# Fitting an antibody to a mixed polar and aromatic surface

Exposed beta strands pose an awkward chemical problem: charged side chains lie beside methionines and aromatic rings, so a binder must cover greasy patches without stranding polar groups. Here an antibody Fv faced such a site on an N-acetyltransferase domain-containing protein from Bacteroidota. All structures and binding outcomes were computational estimates, and none was measured.

Target: MKEIPHEIRHNEKNMRFEVEEAGEVAHLEYRLYKGDMALMHTEVPSALEGKGVASALVKYAFAYAAAHHLPVMVYCPYVAAFIQRHPEYQAQVDTKNNRS

Starting Fv: VH: EVQLVESGGGLVQPGGSLRLSCAASGFTKNVFFSHWVRQATGKGLEWVSGIDFNDNTFYPDSVKGRFTISRENAKNSLYLQMNSLRAGDTAVYYCARAIADEKGSSYLIDVWGQGTTVTVSS VL: DIQMTQSPSTLSASVGDRVTITCRASQSIGSYLAWYQQKPGKAPKLLIYKASTLESGVPSRFSGSGSGTEFTLTISSLQPDDFATYYCKQMFMQWTFGQGTKVEIK

The two are predicted to dock like this:
């Protein structure tokens, strides 16, 4: 499986990071909560499955959160599994152990 | 089949302490969020504590400083330490656990225990 | 803190009636709202999550709608098993419940 680059749009009004290809839209929805970015759920249409779209959305969300000094809260099962596969992102997750 | 069973309720005097437990069974290795919710007789539901999978804890002002939520993953158990109990803390206490929805897209469905009763009376 | 206000507090209805219960959030919660049914002596039972998605095993006469600050639970044709108290809840880290709506037989 090769990972294909995706252009990610930040829909600030609807609090989503989006990938649109061939009329299909995948997104990762977030909420801002007490200085944190809570990643709430990931939606990938069946036509966009198997192309690394969800992984790209999560990577983009973490990069955005880091750039804006937003600790991440994980409320999405895909993001939870992503961190297990990519444990380097754990440092950005808001936990008791990561708080100063 | 996910199952939650609360225990540790009872009669206690004002100013006393009580520790509630919630044992979970049938859960997979999924990440989840856990909560305590209480209900006084004839009254509505009141959330009293939450703990996420990263050990962040949350309390309403009504119990903050008096109640402490914790968990013990090795025992698949959730706890509520209740100190400085008052008559207004008398209620049935439920534990609840948020789990993944059918599509696996979010943690928005939940499972509840049957409750344990705490009575604070002199 | 997000406050949830339900209306009505009590509703009298007959079998076969269309029943509508509303819930208002003090600030936008998107679609992060759940509805529960509770019968005396029992724990609440989840009916609807994410404002409009039916939980598995819930009869199709139950439906939910709304987003932002205004939400509605509808029972299209009330059945005898539906006489109960209903709660809305915002589904963020700090759960906040509405005060409940008791549906009674007319």
């Amino acid at each position: 499986m090769k990972e294909i680059p995706h252009e990610i749009r930040h829909n600030e009004k609807n609090m989503r990071f989006e990938v649109e290809e061939a009329g299909e839209v995948a997104h990762l929805e977030y909420r801002l909560y007490k200085g944190d970015m809570a990643l709430m759920h990931t939606e990938v249409p069946s036509a966009l499955e198997g192309k690394g779209v969800a992984s790209a959305l999560v990577k983009y969300a973490f990069a955005y959160a880091a750039a804006h000094h937003l600790p991440v809260m994980v409320y999405c099962p895909y993001v939870a599994a992503f961190i297990q596969r990519h444990p380097e992102y754990q440092a950005q997750v808001d936990t008791k152990n990561n708080r100063s | 089949e996910v199952q939650l069973v609360e225990s540790g309720g009872g009669l206690v005097q004002p100013g006393g302490s009580l520790r509630l437990s919630c044992a979970a069974s049938g859960f997979t290795k999924n990440v989840f969020f856990s909560h305590w919710v209480r209900q006084a007789t004839g009254k509505g539901l009141e959330w009293v504590s939450g703990i996420d999978f990263n050990d962040n804890t949350f309390y309403p002002d009504s119990v903050k400083g008096r109640f402490t939520i914790s968990r013990e993953n090795a025992k698949n158990s959730l706890y509520l330490q209740m100190n400085s109990l008052r008559a207004g803390d008398t209620a049935v206490y439920y534990c609840a656990r948020a789990i993944a929805d059918e599509k696996g897209s979010s943690y928005l469905i939940d499972v509840w225990g049957q409750g344990t009763t705490v009575t604070v009376s002199s | 803190d997000i406050q949830m206000t339900q209306s009505p507090s009590t509703l009298s209805a007959s079998v076969g009636d269309r029943v509508t219960i509303t819930c208002r959030a003090s600030q936008s919660i998107g679609s992060y709202l759940a509805w529960y049914q509770q019968k005396p002596g029992k724990a609440p039972k989840l009916l609807i999550y994410k404002a409009s998605t039916l939980e598995s095993g819930v009869p199709s006469r139950f439906s939910g709608s709304g987003s932002g600050t205004e939400f509605t639970l509808t029972i299209s044709s009330l059945q005898p098993d539906d006489f109960a108290t209903y709660y809305c809840k915002q589904m963020f880290m700090q759960w906040t419940f509405g005060q409940g709506t008791k549906v009674e037989i007319k």

Binder residues are marked VH or VL and numbered sequentially along each chain; unmarked residues are the target's. In each round, a script placed mutations in the template, meaning the best design so far.

## The VH loops and VL CDR3

Round 1 tested VH Asn56Lys + VH Gly104Ile + VL Phe92Tyr, and predicted binding suffered. VH Lys56 traded a hydrogen bond to the Asp94 backbone for a salt bridge with that residue, and VH Ile104 reached Tyr78. But where VL Phe92 had covered Arg31, Tyr33, Ala38 and Met40, tyrosine kept only Arg31. That loss may have outweighed the gains.

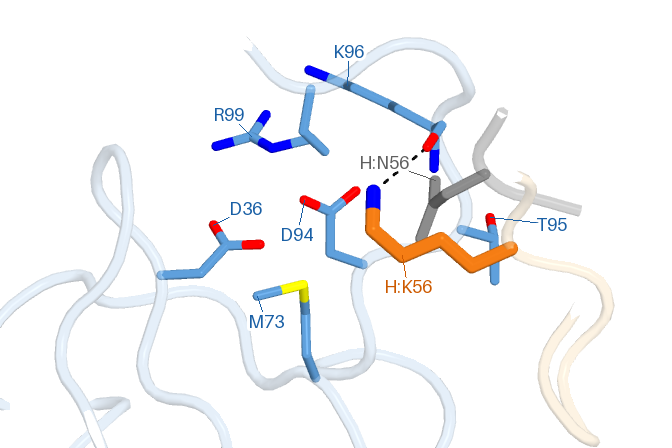
VH Asn56Lys near Met73, Asp94 and Lys96, with the old side chain gray, the new one orange and target residues blue. Each close-up shows one of several predicted models, with close polar atoms joined by dashes; the description keeps to bonds found in a majority of the models.

In round 2, VH Asn56Gln + VH Gly104Leu + VL Phe92Tyr made the Fv far inferior to the template in modelled binding. No reliable complex emerged, so contacts could not explain why these substitutions fared so poorly.

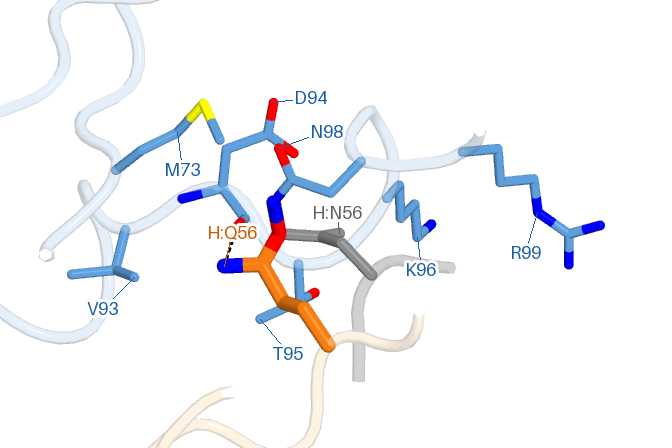
VH Asn56Gln near target Met73, Asp94 and Lys96.

For round 3, VH Val31Ile + VH Asn54Asp + VH Tyr107His, the model expected binding to fall. VH Tyr107 in CDR3 had lain across the loop of Tyr75, Cys76 and Pro77, whereas the smaller, more polar histidine sat against His41. VH Asp54 only grazed Thr95, where asparagine had packed, and VH Ile31 found no lasting partner.

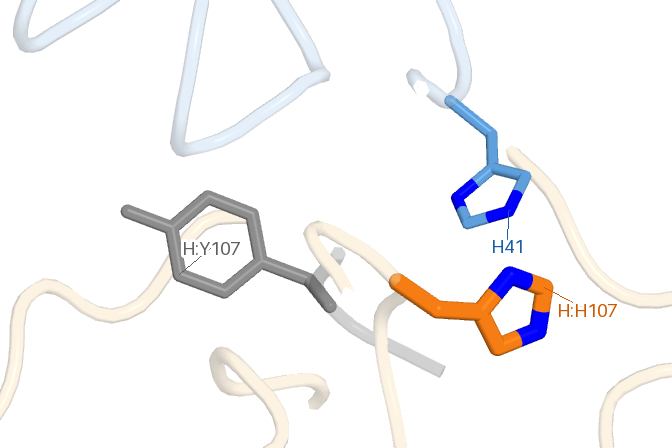
VH Tyr107His beside target His41, with the old binder overlaid on the new pose.

Round 4 put VH Phe53Leu + VH Asn54Arg + VH Asn56Asp into the template and shifted predicted binding very unfavorably. The original CDR2 residues had met Val74, Thr95 and the Asp94 backbone, respectively. An acid near Asp94 might have been repelled, but there was no trustworthy pose to check.

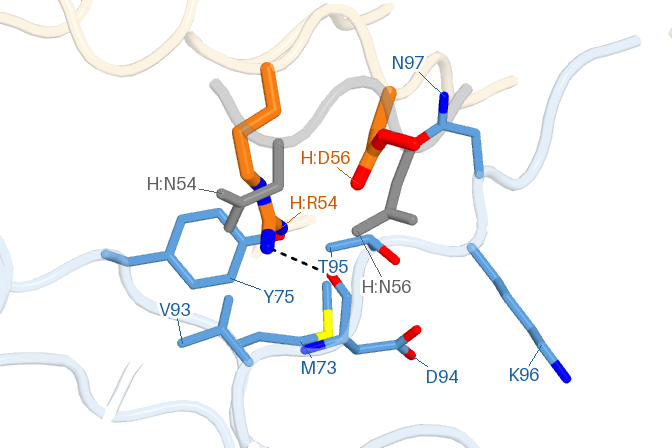
VH Asn54Arg + VH Asn56Asp near target Asp94, Thr95 and Lys96.

Round 5, VH Phe33Tyr + VH Asn54Asp + VL Met93Phe, greatly weakened computed affinity. VH Phe33 and VL Met93 had both touched Tyr75, so two of its neighbors grew at once. Crowding was conceivable, although the variant could not be placed with confidence.

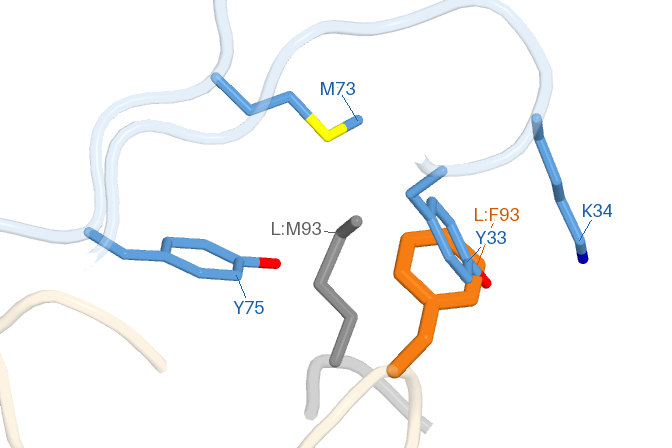
VL Met93Phe near target Tyr33, Met73 and Tyr75, overlaid on the template's pose.

Given VH Phe33Leu + VH Asn54Asp + VH Leu108Gly in round 6, the model expected much diminished binding and settled on no convincing arrangement. Tyr75 lost an aromatic partner in VH Phe33. VH Leu108 had made no steady contact, though glycine there could have loosened CDR3.

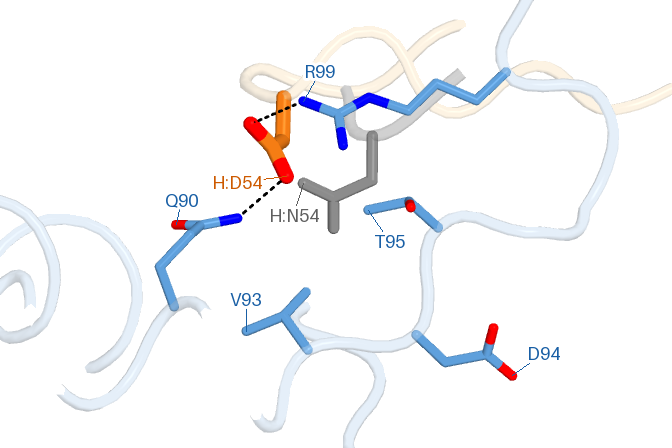
VH Asn54Asp near target Gln90, Asp94 and Thr95.

## Around the His41 and Thr42 strand

With VH Phe53Ile + VH Ser105Asp + VL Met93Ile in round 7, predicted binding suffered. The Fv moved: VH Ile53 met Ala80 and Gln84 instead of Val74, and VH Asp105 engaged His41. VL Ile93 kept Tyr33 and Tyr75 but missed Met73. VH also lost contacts with Tyr75, Asp94 and Thr95, which the new ones apparently did not repay.

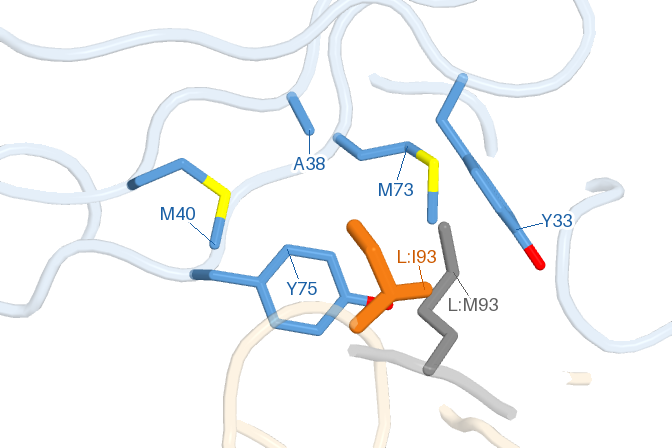
VL Met93Ile among target Tyr33, Met73 and Tyr75.

In round 8, VH Ser105Gly + VL Ile29Lys + VL Lys50Leu made the Fv superior to the template in modelled binding. VH Gly105 formed a backbone-to-backbone hydrogen bond with Thr42, which serine had only brushed. VL Leu50 in CDR2 settled against His41, plausibly offering the ring a better nonpolar surface than lysine had. VL Lys29 preserved the backbone bond to Arg31. Some contacts lapsed, including VH Phe53 with Val74 and VL Phe92 with Met40. All three mutations entered the new template.

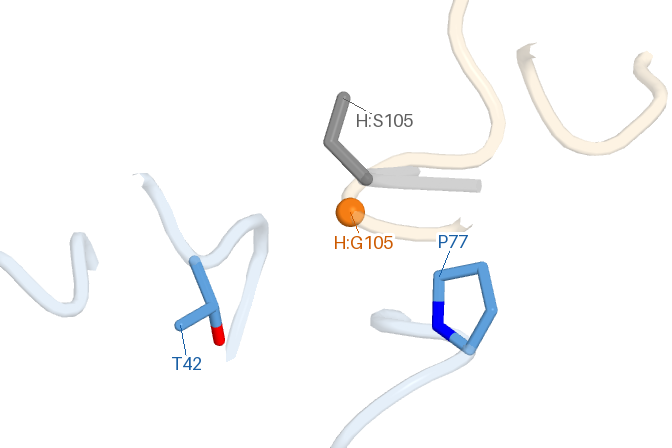
VH Ser105Gly with target Thr42 and Pro77.

## The Arg31 edge and VH CDR2 and CDR3

For round 9, VH Gly104Val + VL Lys29Gln + VL Phe92Trp, binding was expected to fall steeply. In this template, VH Gly104 was hydrogen bonded to Tyr78, backbone to backbone, and VL Phe92 rested on Arg31. Branched valine or bulky tryptophan may not have fitted, but no dependable structure resulted.

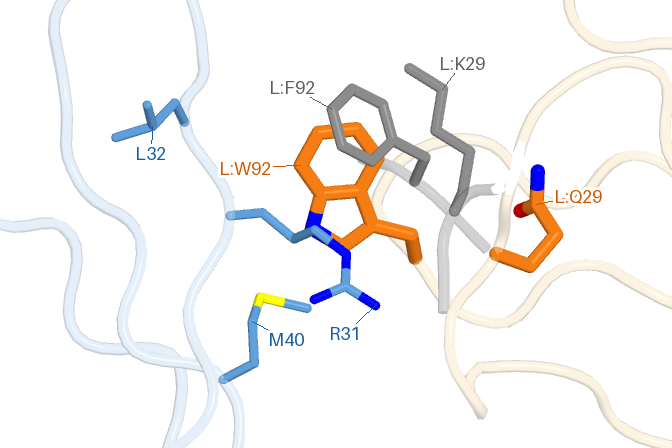
VL Phe92Trp + VL Lys29Gln near target Arg31, Leu32 and Met40, overlaid on the template's pose.

Placed in the template in round 10, VH Phe58Glu + VH Gly105Ser + VL Ser31Asn left predicted binding about where it was. VH Glu58 replaced ring packing on Tyr33 with a hydrogen bond and added a salt bridge to Arg99, while VL position 31 still only skimmed Arg31. The Thr42 bond survived the return to serine, so it did not require glycine. The template was unchanged.

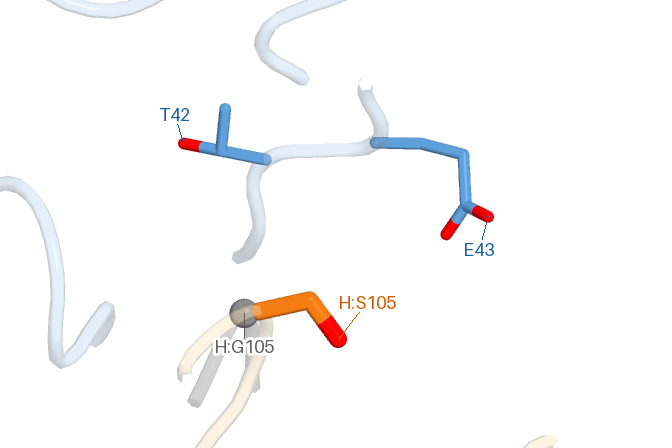
VH Gly105Ser beside target Thr42 and Glu43.

Round 11, VH Asp52Thr + VH Gly104Leu + VH Tyr107Trp, sharply weakened computed affinity. VH Thr52 lacked the aspartate's hydrogen bond to Tyr75, VH Leu104 leaned on Glu43 instead of bonding to Tyr78, and VH Trp107 missed Cys76. The Fv shifted and lost its backbone bonds to Thr42 and Arg31, suggesting that the enlarged CDR3 no longer seated properly.

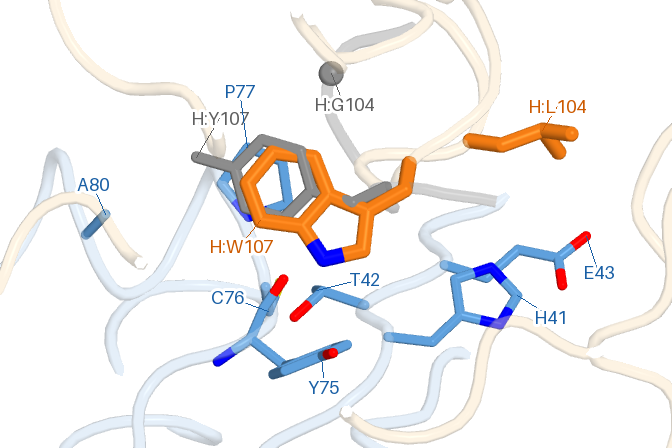
VH Tyr107Trp + VH Gly104Leu near target Glu43, Tyr75 and Pro77.

Given VH Gly104Phe + VH Tyr107Trp + VL Tyr32Gln in round 12, expected binding was greatly diminished, and no credible pose was found. Besides enlarging VH CDR3, this removed the VL CDR1 ring that had spanned Glu29, Arg31, Met40 and His41 and hydrogen bonded to His41. Glutamine probably could not cover that surface.

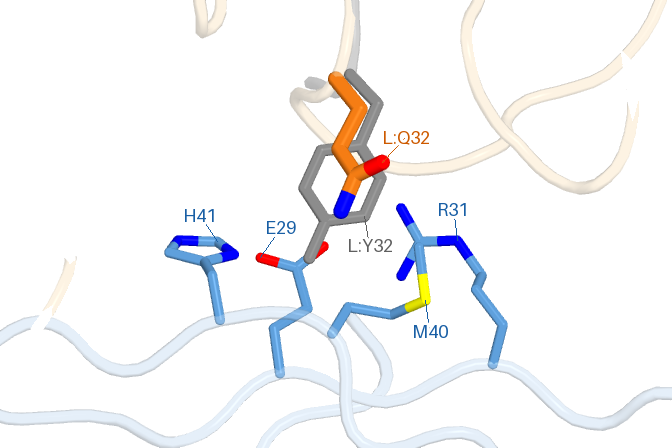
VL Tyr32Gln near target Glu29, Arg31, Met40 and His41, overlaid on the template's pose.

## The Tyr33 and Tyr75 patch and its flanks

With VH Phe53Ile + VH Gly105Ser + VL Met93Phe in round 13, predicted binding improved. VL Met93 had touched Tyr33, Met40 and Tyr75; phenylalanine kept both tyrosines and reached Arg31, Ala38 and Met73. VH position 53 had no steady contact before or after, and VH Ser105 kept the Thr42 bond. A ring filling this largely hydrophobic patch was the likeliest explanation, though it was never tested alone and had been part of a losing set in round 5. This variant became the template.

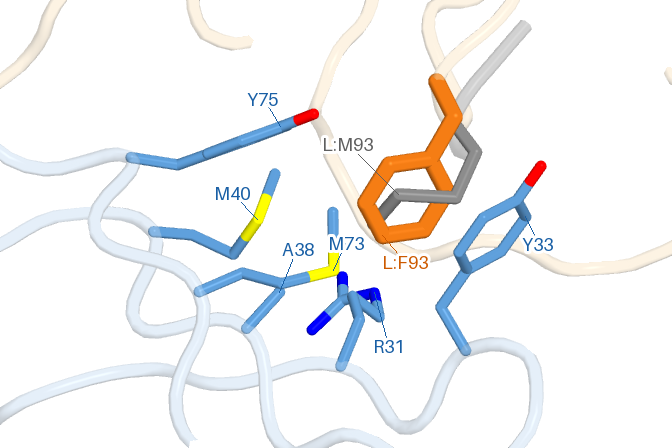
VL Met93Phe among target Arg31, Tyr33, Ala38, Met73 and Tyr75.

In round 14, VH Gly104Leu + VH Ile109Met + VL Phe92Tyr left the Fv far inferior in modelled binding. VH Leu104 lost the Tyr78 bond, and the displaced Fv gave up VH CDR2 contacts with Tyr33, Tyr75 and Thr95. VL Tyr92 still lay on Arg31 and VH position 109 stayed off the target, so suspicion fell on the leucine.

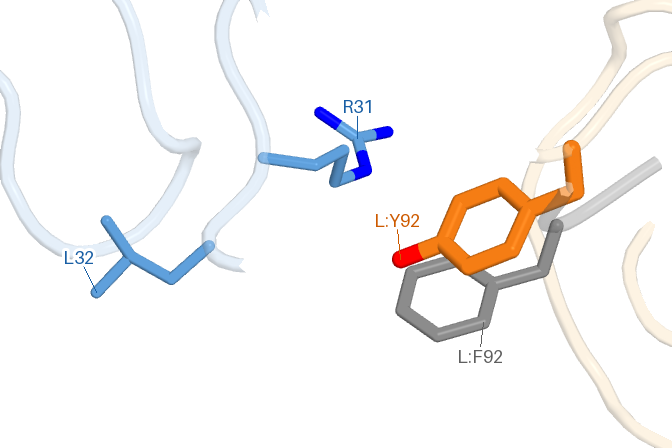
VL Phe92Tyr beside target Arg31 and Leu32.

For round 15, VH Asn56Gln + VH Gly104Leu + VL Phe92Tyr, the model expected a large fall in binding, as in round 2. VH Gln56 bonded to Asn97, whose backbone the asparagine had held, and VL Tyr92 retained Arg31. VH Leu104, however, had no stable partner, and as the pose changed, VH Ser105 lost Thr42 and VH Tyr107 left Cys76 and Pro77.

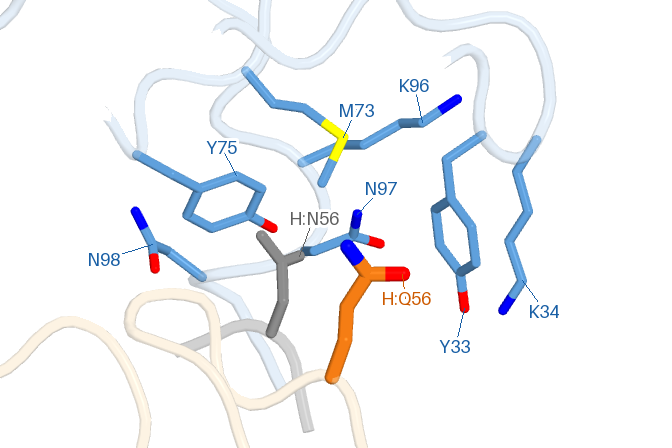
VH Asn56Gln near target Lys96, Asn97 and Asn98.

Round 16 put VH Asp52Asn + VH Gly104Leu + VL Phe92Tyr into the template and shifted predicted binding strongly downward. VH Asn52 lost the Tyr75 hydrogen bond, VH Leu104 lost Tyr78, and the Fv moved again while VL Tyr92 stayed on Arg31. Glycine probably allowed a close approach or backbone shape that bulky residues could not match.

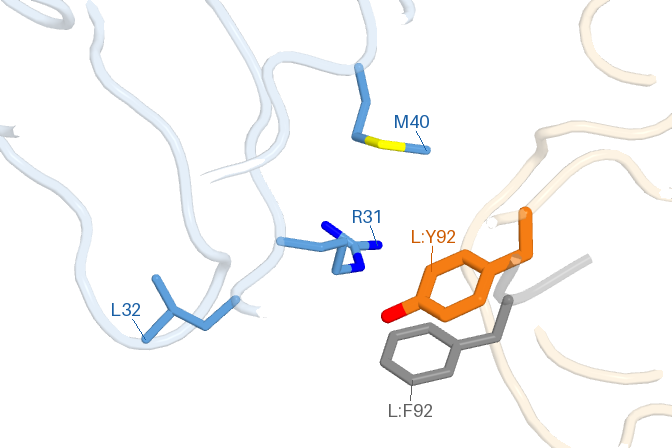
VL Phe92Tyr with target Arg31, Leu32 and Met40.

## The whole interface

The best design came from round 13. It carried VH Phe53Ile + VL Ile29Lys + VL Lys50Leu + VL Met93Phe, with VH position 105 back at serine. It was predicted to bind far better than the starting Fv, with moderate confidence in its modelled interface.

Final Fv: VH: EVQLVESGGGLVQPGGSLRLSCAASGFTKNVFFSHWVRQATGKGLEWVSGIDINDNTFYPDSVKGRFTISRENAKNSLYLQMNSLRAGDTAVYYCARAIADEKGSSYLIDVWGQGTTVTVSS VL: DIQMTQSPSTLSASVGDRVTITCRASQSKGSYLAWYQQKPGKAPKLLIYLASTLESGVPSRFSGSGSGTEFTLTISSLQPDDFATYYCKQMFFQWTFGQGTKVEIK

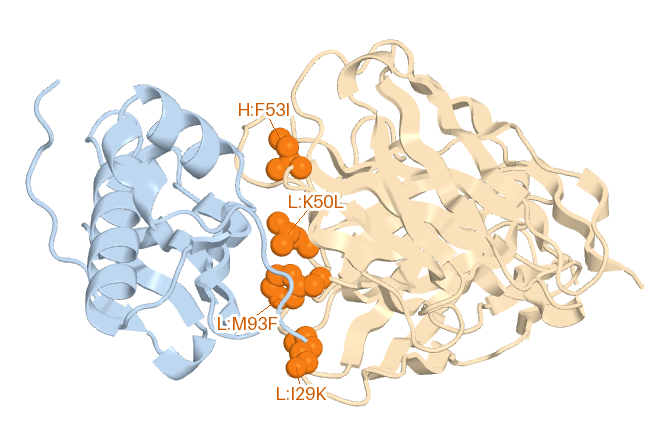
The final complex, with the target pale blue, the binder pale orange and side chains that differ from the start as orange spheres.

Because mutations always came in groups, preferences at single positions remain inferences. The predictions favored nonpolar cover for the strands: VL Phe93 on the Tyr33 and Met73 patch, VL Leu50 and VL Tyr32 at His41, and VL Phe92 against Arg31. Around Tyr75 they favored the rings of VH Phe33 and VH Tyr107, plus a hydrogen bond from VH Asp52. In VH CDR3 they favored small residues that bond through the backbone, with glycine at 104 and serine or glycine at 105.

They disfavored every set that put bulk at VH 104, replaced VH Tyr107, or changed VH Asn54 or VH Asn56. New contacts gained by shifting the whole Fv never made up for the ones it left behind.